# Mutating a minibinder against the BceS kinase domain

The target is the histidine kinase domain of the Bacillus subtilis sensor protein BceS.

Target sequence: AWIHEVKTPLTAMHLIIDRMEEKALKSQLSYEWLRIHLLLDQQLHQKRISFIENDLSVEFIQLQPLIFKEIKDLQSWCIQKGIGFDIQLEAKEVLSDAKWLAFIIRQLLTNAVKYSEASEIEIKSFQKGEQTQLQVKDCGRGIDPKDVPRIFDKGFTSTTDHHDQASTGMGLYLAKKAAAPLLIHIDVESEFGAGTVFTLTFPIRN

The site centres on a target strand, I83 to L89, and the neighbouring helix that carries F68, I71 and I79. Charged target residues, including K23, K92 and E120, lie around it.

The starting minibinder has 75 residues: MIERRELELGERAWLIGELDTDRNDLFVEEIDLSDPPPDRLRMWFVDLDNPARRERLARILRRIFERYERRARRQ

This is the structural model for those sequences.
Amino acid sequence: AWIHEVKTPLTAMHLIIDRMEEKALKSQLSYEWLRIHLLLDQQLHQKRISFIENDLSVEFIQLQPLIFKEIKDLQSWCIQKGIGFDIQLEAKEVLSDAKWLAFIIRQLLTNAVKYSEASEIEIKSFQKGEQTQLQVKDCGRGIDPKDVPRIFDKGFTSTTDHHDQASTGMGLYLAKKAAAPLLIHIDVESEFGAGTVFTLTFPIRN
Amino acid sequence: MIERRELELGERAWLIGELDTDRNDLFVEEIDLSDPPPDRLRMWFVDLDNPARRERLARILRRIFERYERRARRQ
């Protein structure tokens, strides 16, 4: 209930920000608005995730428009950090739930943008055997090998990540929790200092 | 408020620019459907008030134009 009550004034704030003429302040406020928006979206999905199996609507999903929308939703942050995208979609569609898949992808992209600076994030889809895979690769700072087993734990945050309050430690946890009922497996490969690759593996379609 | 331009880079390849004149932010998209799969799309979000971002964009655009010029000579 409170999430709904906050969304209305947040939408009004976004419209006011869009009409501002002071460019530096407009950019800063757009980023802060985006941070709040992402936190509310995450909390909404956290509330719904307990009922996910009753909330699934499986359909063929075109990956390009879904990914494009998620990228554009992050544009004020991407502008601030100088982030670009390199997208190569050999596999163009998957069979899944559009809203939960979009949420999973949003969490992966949010992490990629968070840990990148002045670089390009690669997004690739392809067939591996009988399964479609979707990868999100960044060239950011990577994950300390000792932390890799814990990145999907509820509330996990790196101690070196303290100044960036965009992370509550819930994003990857919720993504993995949502992926399970969708039969999507999430893998991570990371090299500390060089970047991270998250791979989504979709179920065999027969 | 949003000014949009398209430039053909070659057969089935385009460069699209969208300038937000109020924010001085530029969205650039390269679309390349001309080679065998996969289709390739690249995007950049550029704060034009930032000199380092402008310089990086200039290098990116130079590489793009050089690539398609080489393709045109081979055809």
């Amino acid at each position: 209930a409170w999430i709904h009550e906050v969304k209305t004034p947040l939408t009004a704030m976004h419209l006011i920000i869009d009409r501002m003429e002071e460019k530096a302040l407009k950019s800063q406020l757009s980023y802060e608005w985006l941070r709040i928006h992402l936190l509310l979206d995450q909390q909404l999905h956290q509330k719904r995730i307990s009922f996910i199996e009753n909330d699934l609507s499986v359909e063929f999903i075109q990956l390009q428009p879904l990914i494009f929308k998620e990228i554009k939703d992050l544009q004020s942050w991407c502008i601030q950090k100088g982030i670009g995208f390199d997208i190569q979609l050999e596999a163009k569609e998957v069979l899944s739930d559009a809203k939960w898949l979009a949420f999973i992808i949003r969490q992966l992209l949010t992490n990629a943008v968070k840990y990148s600076e002045a670089s390009e994030i690669e997004i690739k889809s392809f067939q591996k055997g009988e399964q479609t895979q979707l990868q999100v690769k960044d060239c950011g700072r990577g994950i300390d090998p000792k932390d890799v087993p814990r990145i999907f734990d509820k509330g996990f945050t790196s101690t070196t990540d303290h100044h960036d309050q965009a992370s509550t430690g819930m994003g990857l946890y919720l993504a993995k929790k949502a992926a399970a009922p969708l039969l999507i497996h999430i893998d991570v490969e990371s090299e500390f200092g060089a970047g991270t690759v998250f791979t989504l593996t979709f179920p065999i379609r027969n | 408020m949003i000014e949009r331009r398209e430039l053909e880079l070659g057969e089935r390849a385009w460069l699209i620019g969208e300038l937000d004149t109020d924010r001085n932010d530029l969205f650039v998209e390269e679309i390349d459907l001309s080679d065998p799969p996969p289709d390739r799309l690249r995007m950049w979000f550029v704060d034009l008030d930032n000199p380092a971002r402008r310089e990086r964009l200039a290098r990116i655009l130079r590489r793009i134009f050089e690539r398609y010029e080489r393709r045109a000579r081979r055809q």

Every structure and every change in binding below comes from a model that judges predicted interfaces, and none is measured.

## Variant 1: R23T, D39P, L41Y

Binder loop residue R23 rests against target K26 and hydrogen-bonds to S30. On the binder's fourth strand, D39 forms a salt bridge with target K92, while L41 touches target Q64 and pairs with the I87 backbone. Put simply, these mutations are predicted to make the binder stick more tightly, and the variant becomes the current lead.

Y41 keeps the backbone pairing, hydrogen-bonds to target Q64 and reaches F68, which binder F27 stops touching. T23 retains only target K26, and P39 loses the salt bridge. The tyrosine's larger ring and hydroxyl may outweigh these losses, though its effect is not isolated.

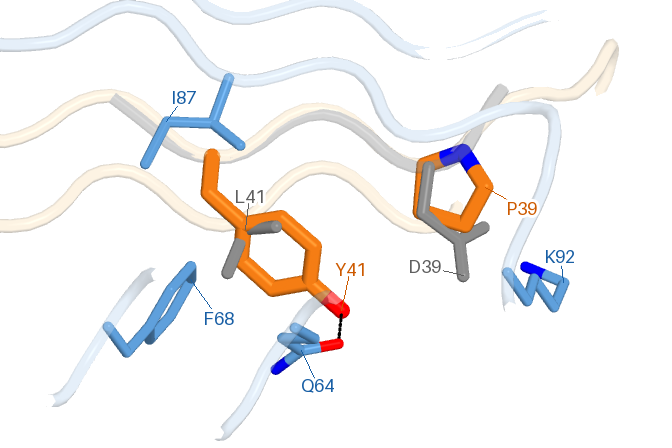
L41Y and D39P beside target Q64, F68, I87 and K92, with old side chains gray, new ones orange and target residues blue. Throughout, dashed lines are the polar contacts of just the one model drawn; some don't hold up in repeat predictions, and the text doesn't count them.

## Variant 2: L7R, E11P

L7, on the binder's first strand, and E11, in a loop, make no lasting contact with the target. Per the model, this pair probably does not alter affinity, so the current lead stays.

Neither new residue engages the target, which likely explains the indifference. Binder R53 loses its hydrogen bond to the target Q80 backbone at no evident cost.

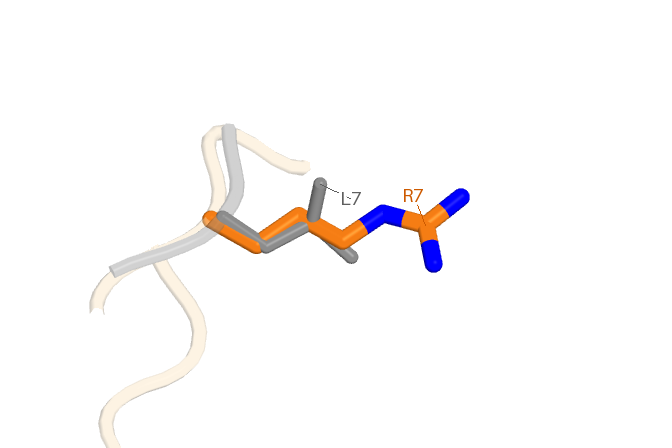
L7R, with no target residue near enough to draw.

## Variant 3: R40H, R53G

Binder strand residue R40 forms a salt bridge with target D86 and lies against Q88. R53, on the binder helix, hydrogen-bonds to the target backbone at Q80 and K81, touches G82 and pairs with E117. With these mutations, the complex is expected to form about as readily, and neither is kept.

H40 hydrogen-bonds to target D86 and still meets Q88, while G53 holds nothing. Binder R56 now leans on target G82, and binder R63 forms a salt bridge with target E120, perhaps compensating.

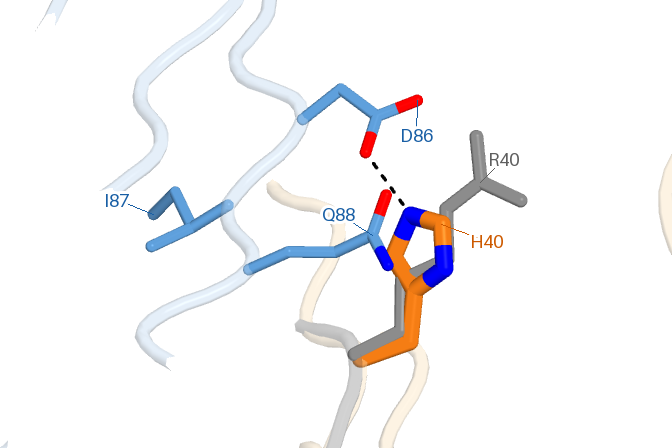
R40H beside target D86, I87 and Q88.

## Variant 4: D25H, M43Q

D25, on the binder's third strand, touches target I79. M43, on the fourth, sits among target F68, I71 and I87 and pairs with the F85 backbone. The predicted direction for binding is sharply downward, and the current lead stays.

The model cannot place this binder with confidence, so there are no new contacts to read. A polar amide in a hydrophobic patch is a plausible cause, but D25H may contribute.

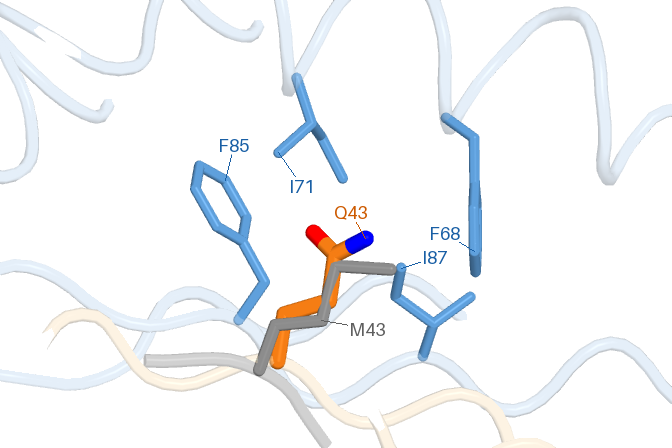
M43Q beside target F68, I71, F85 and I87.

## Variant 5: I64R, F65L

I64 and F65 belong to the binder helix and have no stable target contacts. Edited this way, the binder is predicted to bind about as strongly, and the mutations are set aside.

R64 and L65 also stay off the interface. Small shifts elsewhere appear to balance: target E120, for example, gains a salt bridge with binder R56 and loses packing against binder W44.

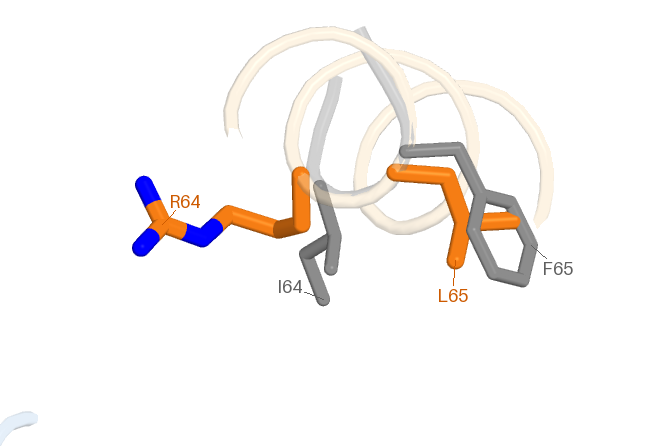
I64R and F65L, with no target residue within drawing range.

## Variant 6: T23Q, N24E, P38Y

Binder T23 contacts target K26, binder N24 grazes target K23 from the third strand, and binder loop residue P38 rests on target E90. Put simply, the modelled binder sticks far less tightly with these mutations, and all are dropped.

No reliable bound arrangement emerges, so contacts cannot explain the result. A bulky tyrosine might disturb the loop leading into the pairing strand, but the other mutations cannot be excluded.

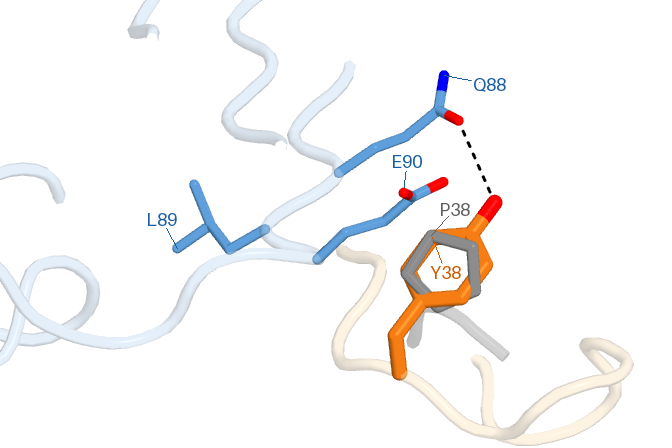
P38Y beside target Q88, L89 and E90.

## Variant 7: D25W, R40H, F45T

Binder D25 touches target I79, and binder R40 engages target D86 and Q88. F45, on the binder's fourth strand, nestles among target I71, Q75, C78, I79 and F85. Per the model, this combination probably lowers affinity greatly, and the current lead stays.

The binder's placement is uncertain. R40H is tolerated in variant 3, which points toward the other mutations. Threonine is probably too small and polar to replace the phenyl ring, although tryptophan at binder position 25 could also interfere.

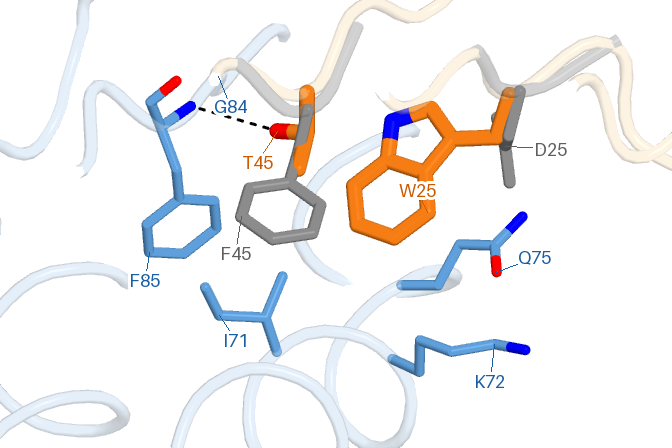
F45T and D25W, with the old binder laid onto the new pose, beside target I71, K72, Q75, G84 and F85.

## Variant 8: P38V, M43Q, E69A

Binder P38 touches target E90, binder M43 contacts target F68, I71 and I87, and binder helix residue E69 has no steady partner on the target. Computed binding moves downward, and the variant is not kept.

Q43 preserves the backbone bond to target F85 and the contact with I87, but loses F68 and I71. V38 touches target Q88 and E90, and A69 remains off the interface. Lost hydrophobic packing at binder position 43 is the likeliest reason, consistent with variant 4, though neither variant tests M43Q alone.

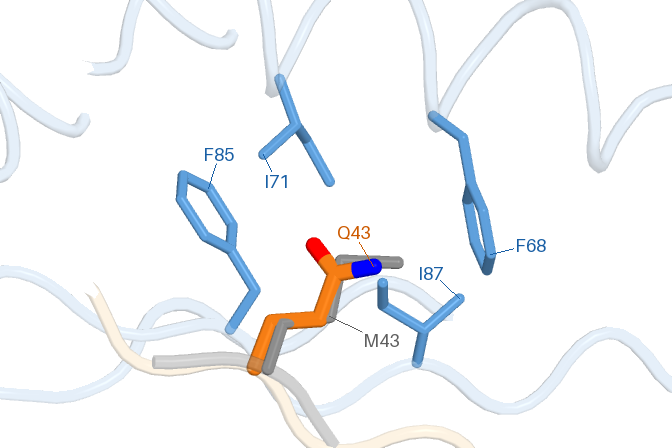
M43Q with target F68, I71, F85 and I87 around it.

## Variant 9: T23W, M43L, R53E

Binder T23 lies against target K26, M43 occupies the hydrophobic patch, and binder R53 holds target Q80, K81, G82 and E117. With these mutations, the complex is predicted to form far less readily, so the current lead stays.

The model finds no trustworthy pose. Removing R53 is tolerated in variant 3, but reversing its charge could repel target E117. Branched leucine may also fit worse than flexible methionine, or tryptophan may crowd the loop; these causes cannot be separated.

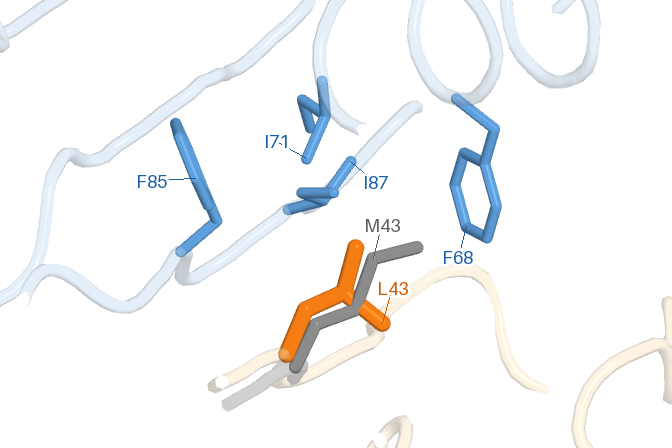
M43L beside target F68, I71, F85 and I87.

## Variant 10: E29L, P39D

E29, on the binder's third strand, only brushes target F68, and binder P39 makes glancing contact with target I87, Q88, L89 and K92. So edited, the binder is expected to bind slightly more strongly, and it becomes the current lead.

L29 settles against target F68. D39, the starting residue, regains its salt bridge with target K92 and pairs with the L89 backbone. Binder E18 also gains a salt bridge with target K72. Either mutation may help, since leucine suits an aromatic neighbour and aspartate has the charge and backbone NH that proline lacks.

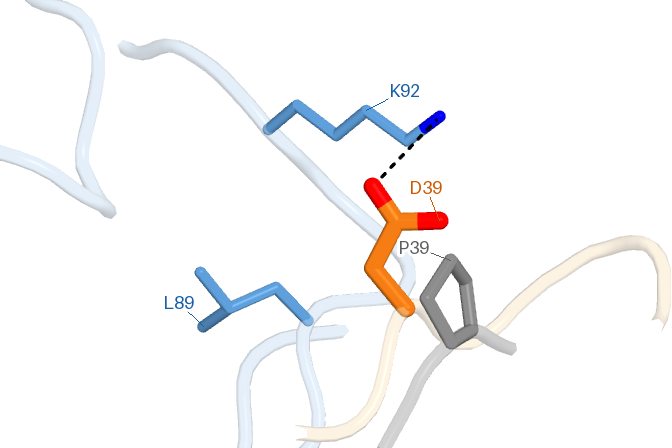
P39D beside target L89 and K92.

## Variant 11: D47E, D49E

In the current lead, D47 on the fourth strand and D49 in the following loop both form salt bridges with target K23. Put simply, lengthening them leaves the binder sticking much as before in the model, and neither mutation is kept.

E49 retains its salt bridge, while E47 loses its own and merely skims target I79. The bridge from binder position 47 therefore seems to add little.

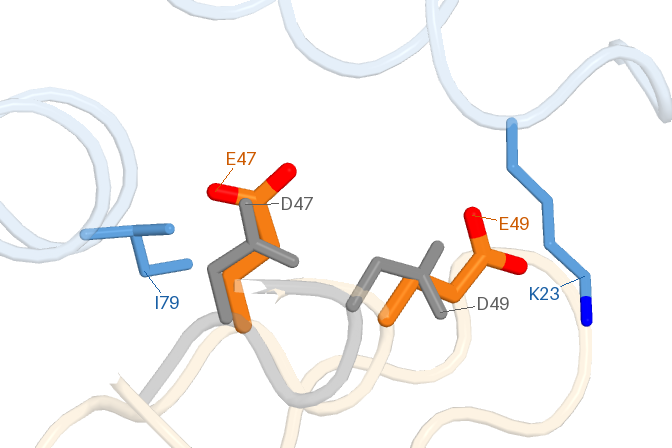
D49E and D47E beside target K23 and I79.

## Variant 12: D25Y, P38V

Binder D25 touches target I79, and binder P38 now lies along target Q88, L89 and E90. Per the model, the pair probably boosts affinity slightly, making this variant the current lead.

Y25 keeps target I79, adds K23 and hydrogen-bonds to S27. V38 gives up target L89, but its binder neighbours P37 and D39 gain contacts with target K92. The benefit could come from the tyrosine's reach, the adjusted loop or both.

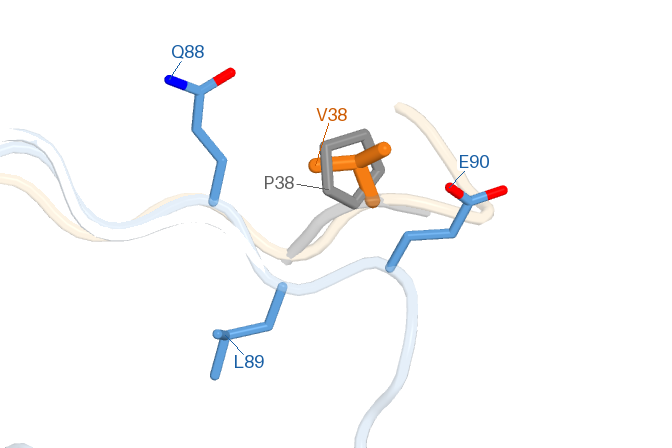
P38V beside target Q88, L89 and E90.

## Variant 13: Y25H, F27Y

Binder Y25 contacts target K23, S27 and I79, and F27, on the same binder strand, rests against target K72. Predicted binding shows no clear move either way, and the current lead stays.

H25 keeps only target I79, and Y27 still meets target K72. Binder T23, D47 and D49 lose their polar links to target K23, while binder M43 gains contact with target I87. The exposed links may be worth little because water competes for them.

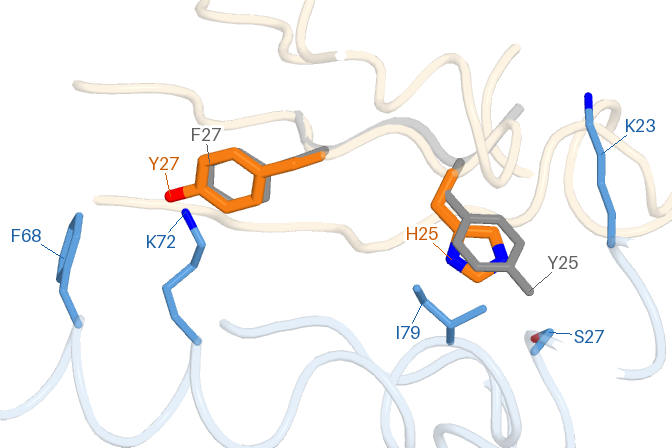
Y25H and F27Y beside target K23, S27, F68, K72 and I79.

## Variant 14: Y25L, P37N

Binder Y25 again starts against target K23, S27 and I79. Binder loop residue P37 touches target E90 and hydrogen-bonds through its backbone to target K92. With these mutations, the binder is predicted to bind about as strongly, and they are not carried forward.

L25 retains only target I79. N37 makes faint contacts, and binder P36 takes over the bond to target K92. The loop appears adaptable, and the tyrosine's extra contacts again look dispensable.

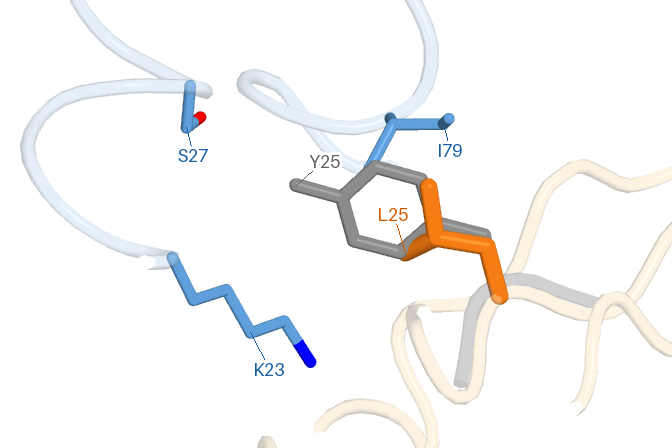
Y25L beside target K23, S27 and I79.

## The final design and what the target wants

The best design is variant 12, which differs from the start by R23T, D25Y, E29L, P38V and L41Y. It is predicted to bind far better than the start, with a confidently modelled interface.

Final sequence: MIERRELELGERAWLIGELDTDTNYLFVLEIDLSDPPVDRYRMWFVDLDNPARRERLARILRRIFERYERRARRQ

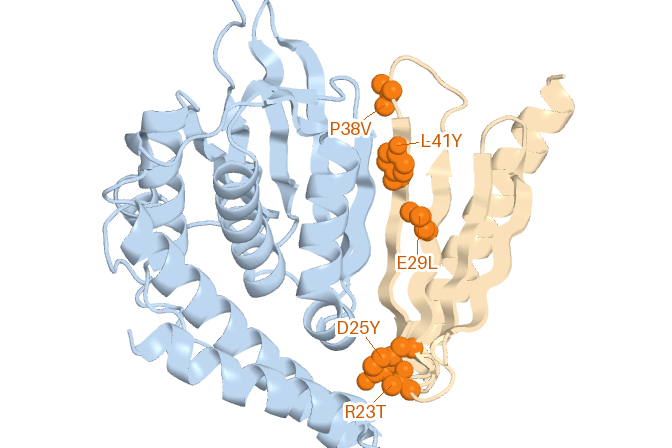
The final complex, with the target pale blue, the binder pale orange and side chains that differ from the start as orange spheres.

The predictions favor a binder strand whose backbone pairs at positions 39, 41 and 43 with target L89, I87 and F85. Its side chains should cover the adjacent hydrophobic surface: tyrosine at 41 against target Q64, F68 and I87, methionine at 43 against target F68 and I71, and phenylalanine at 45 among target I71, C78, I79 and F85. Leucine at binder position 29 extends this cover.

Around that core, the predictions favor aspartate at binder position 39 near target K92, a compact proline or valine at 38, and arginine or histidine at 40 to bond with target D86. Binder position 25 accepts tyrosine, histidine or leucine against target I79. Individual salt bridges at the rim seem replaceable, and the mutations tried away from the interface in variants 2 and 5 change little.

The predictions argue most against polar replacements for binder M43 and F45. The binder mutations T23Q, T23W, N24E, D25W, P38Y, M43L and R53E also warrant caution, although each appears only in a combination, so its own share of the predicted loss is unknown.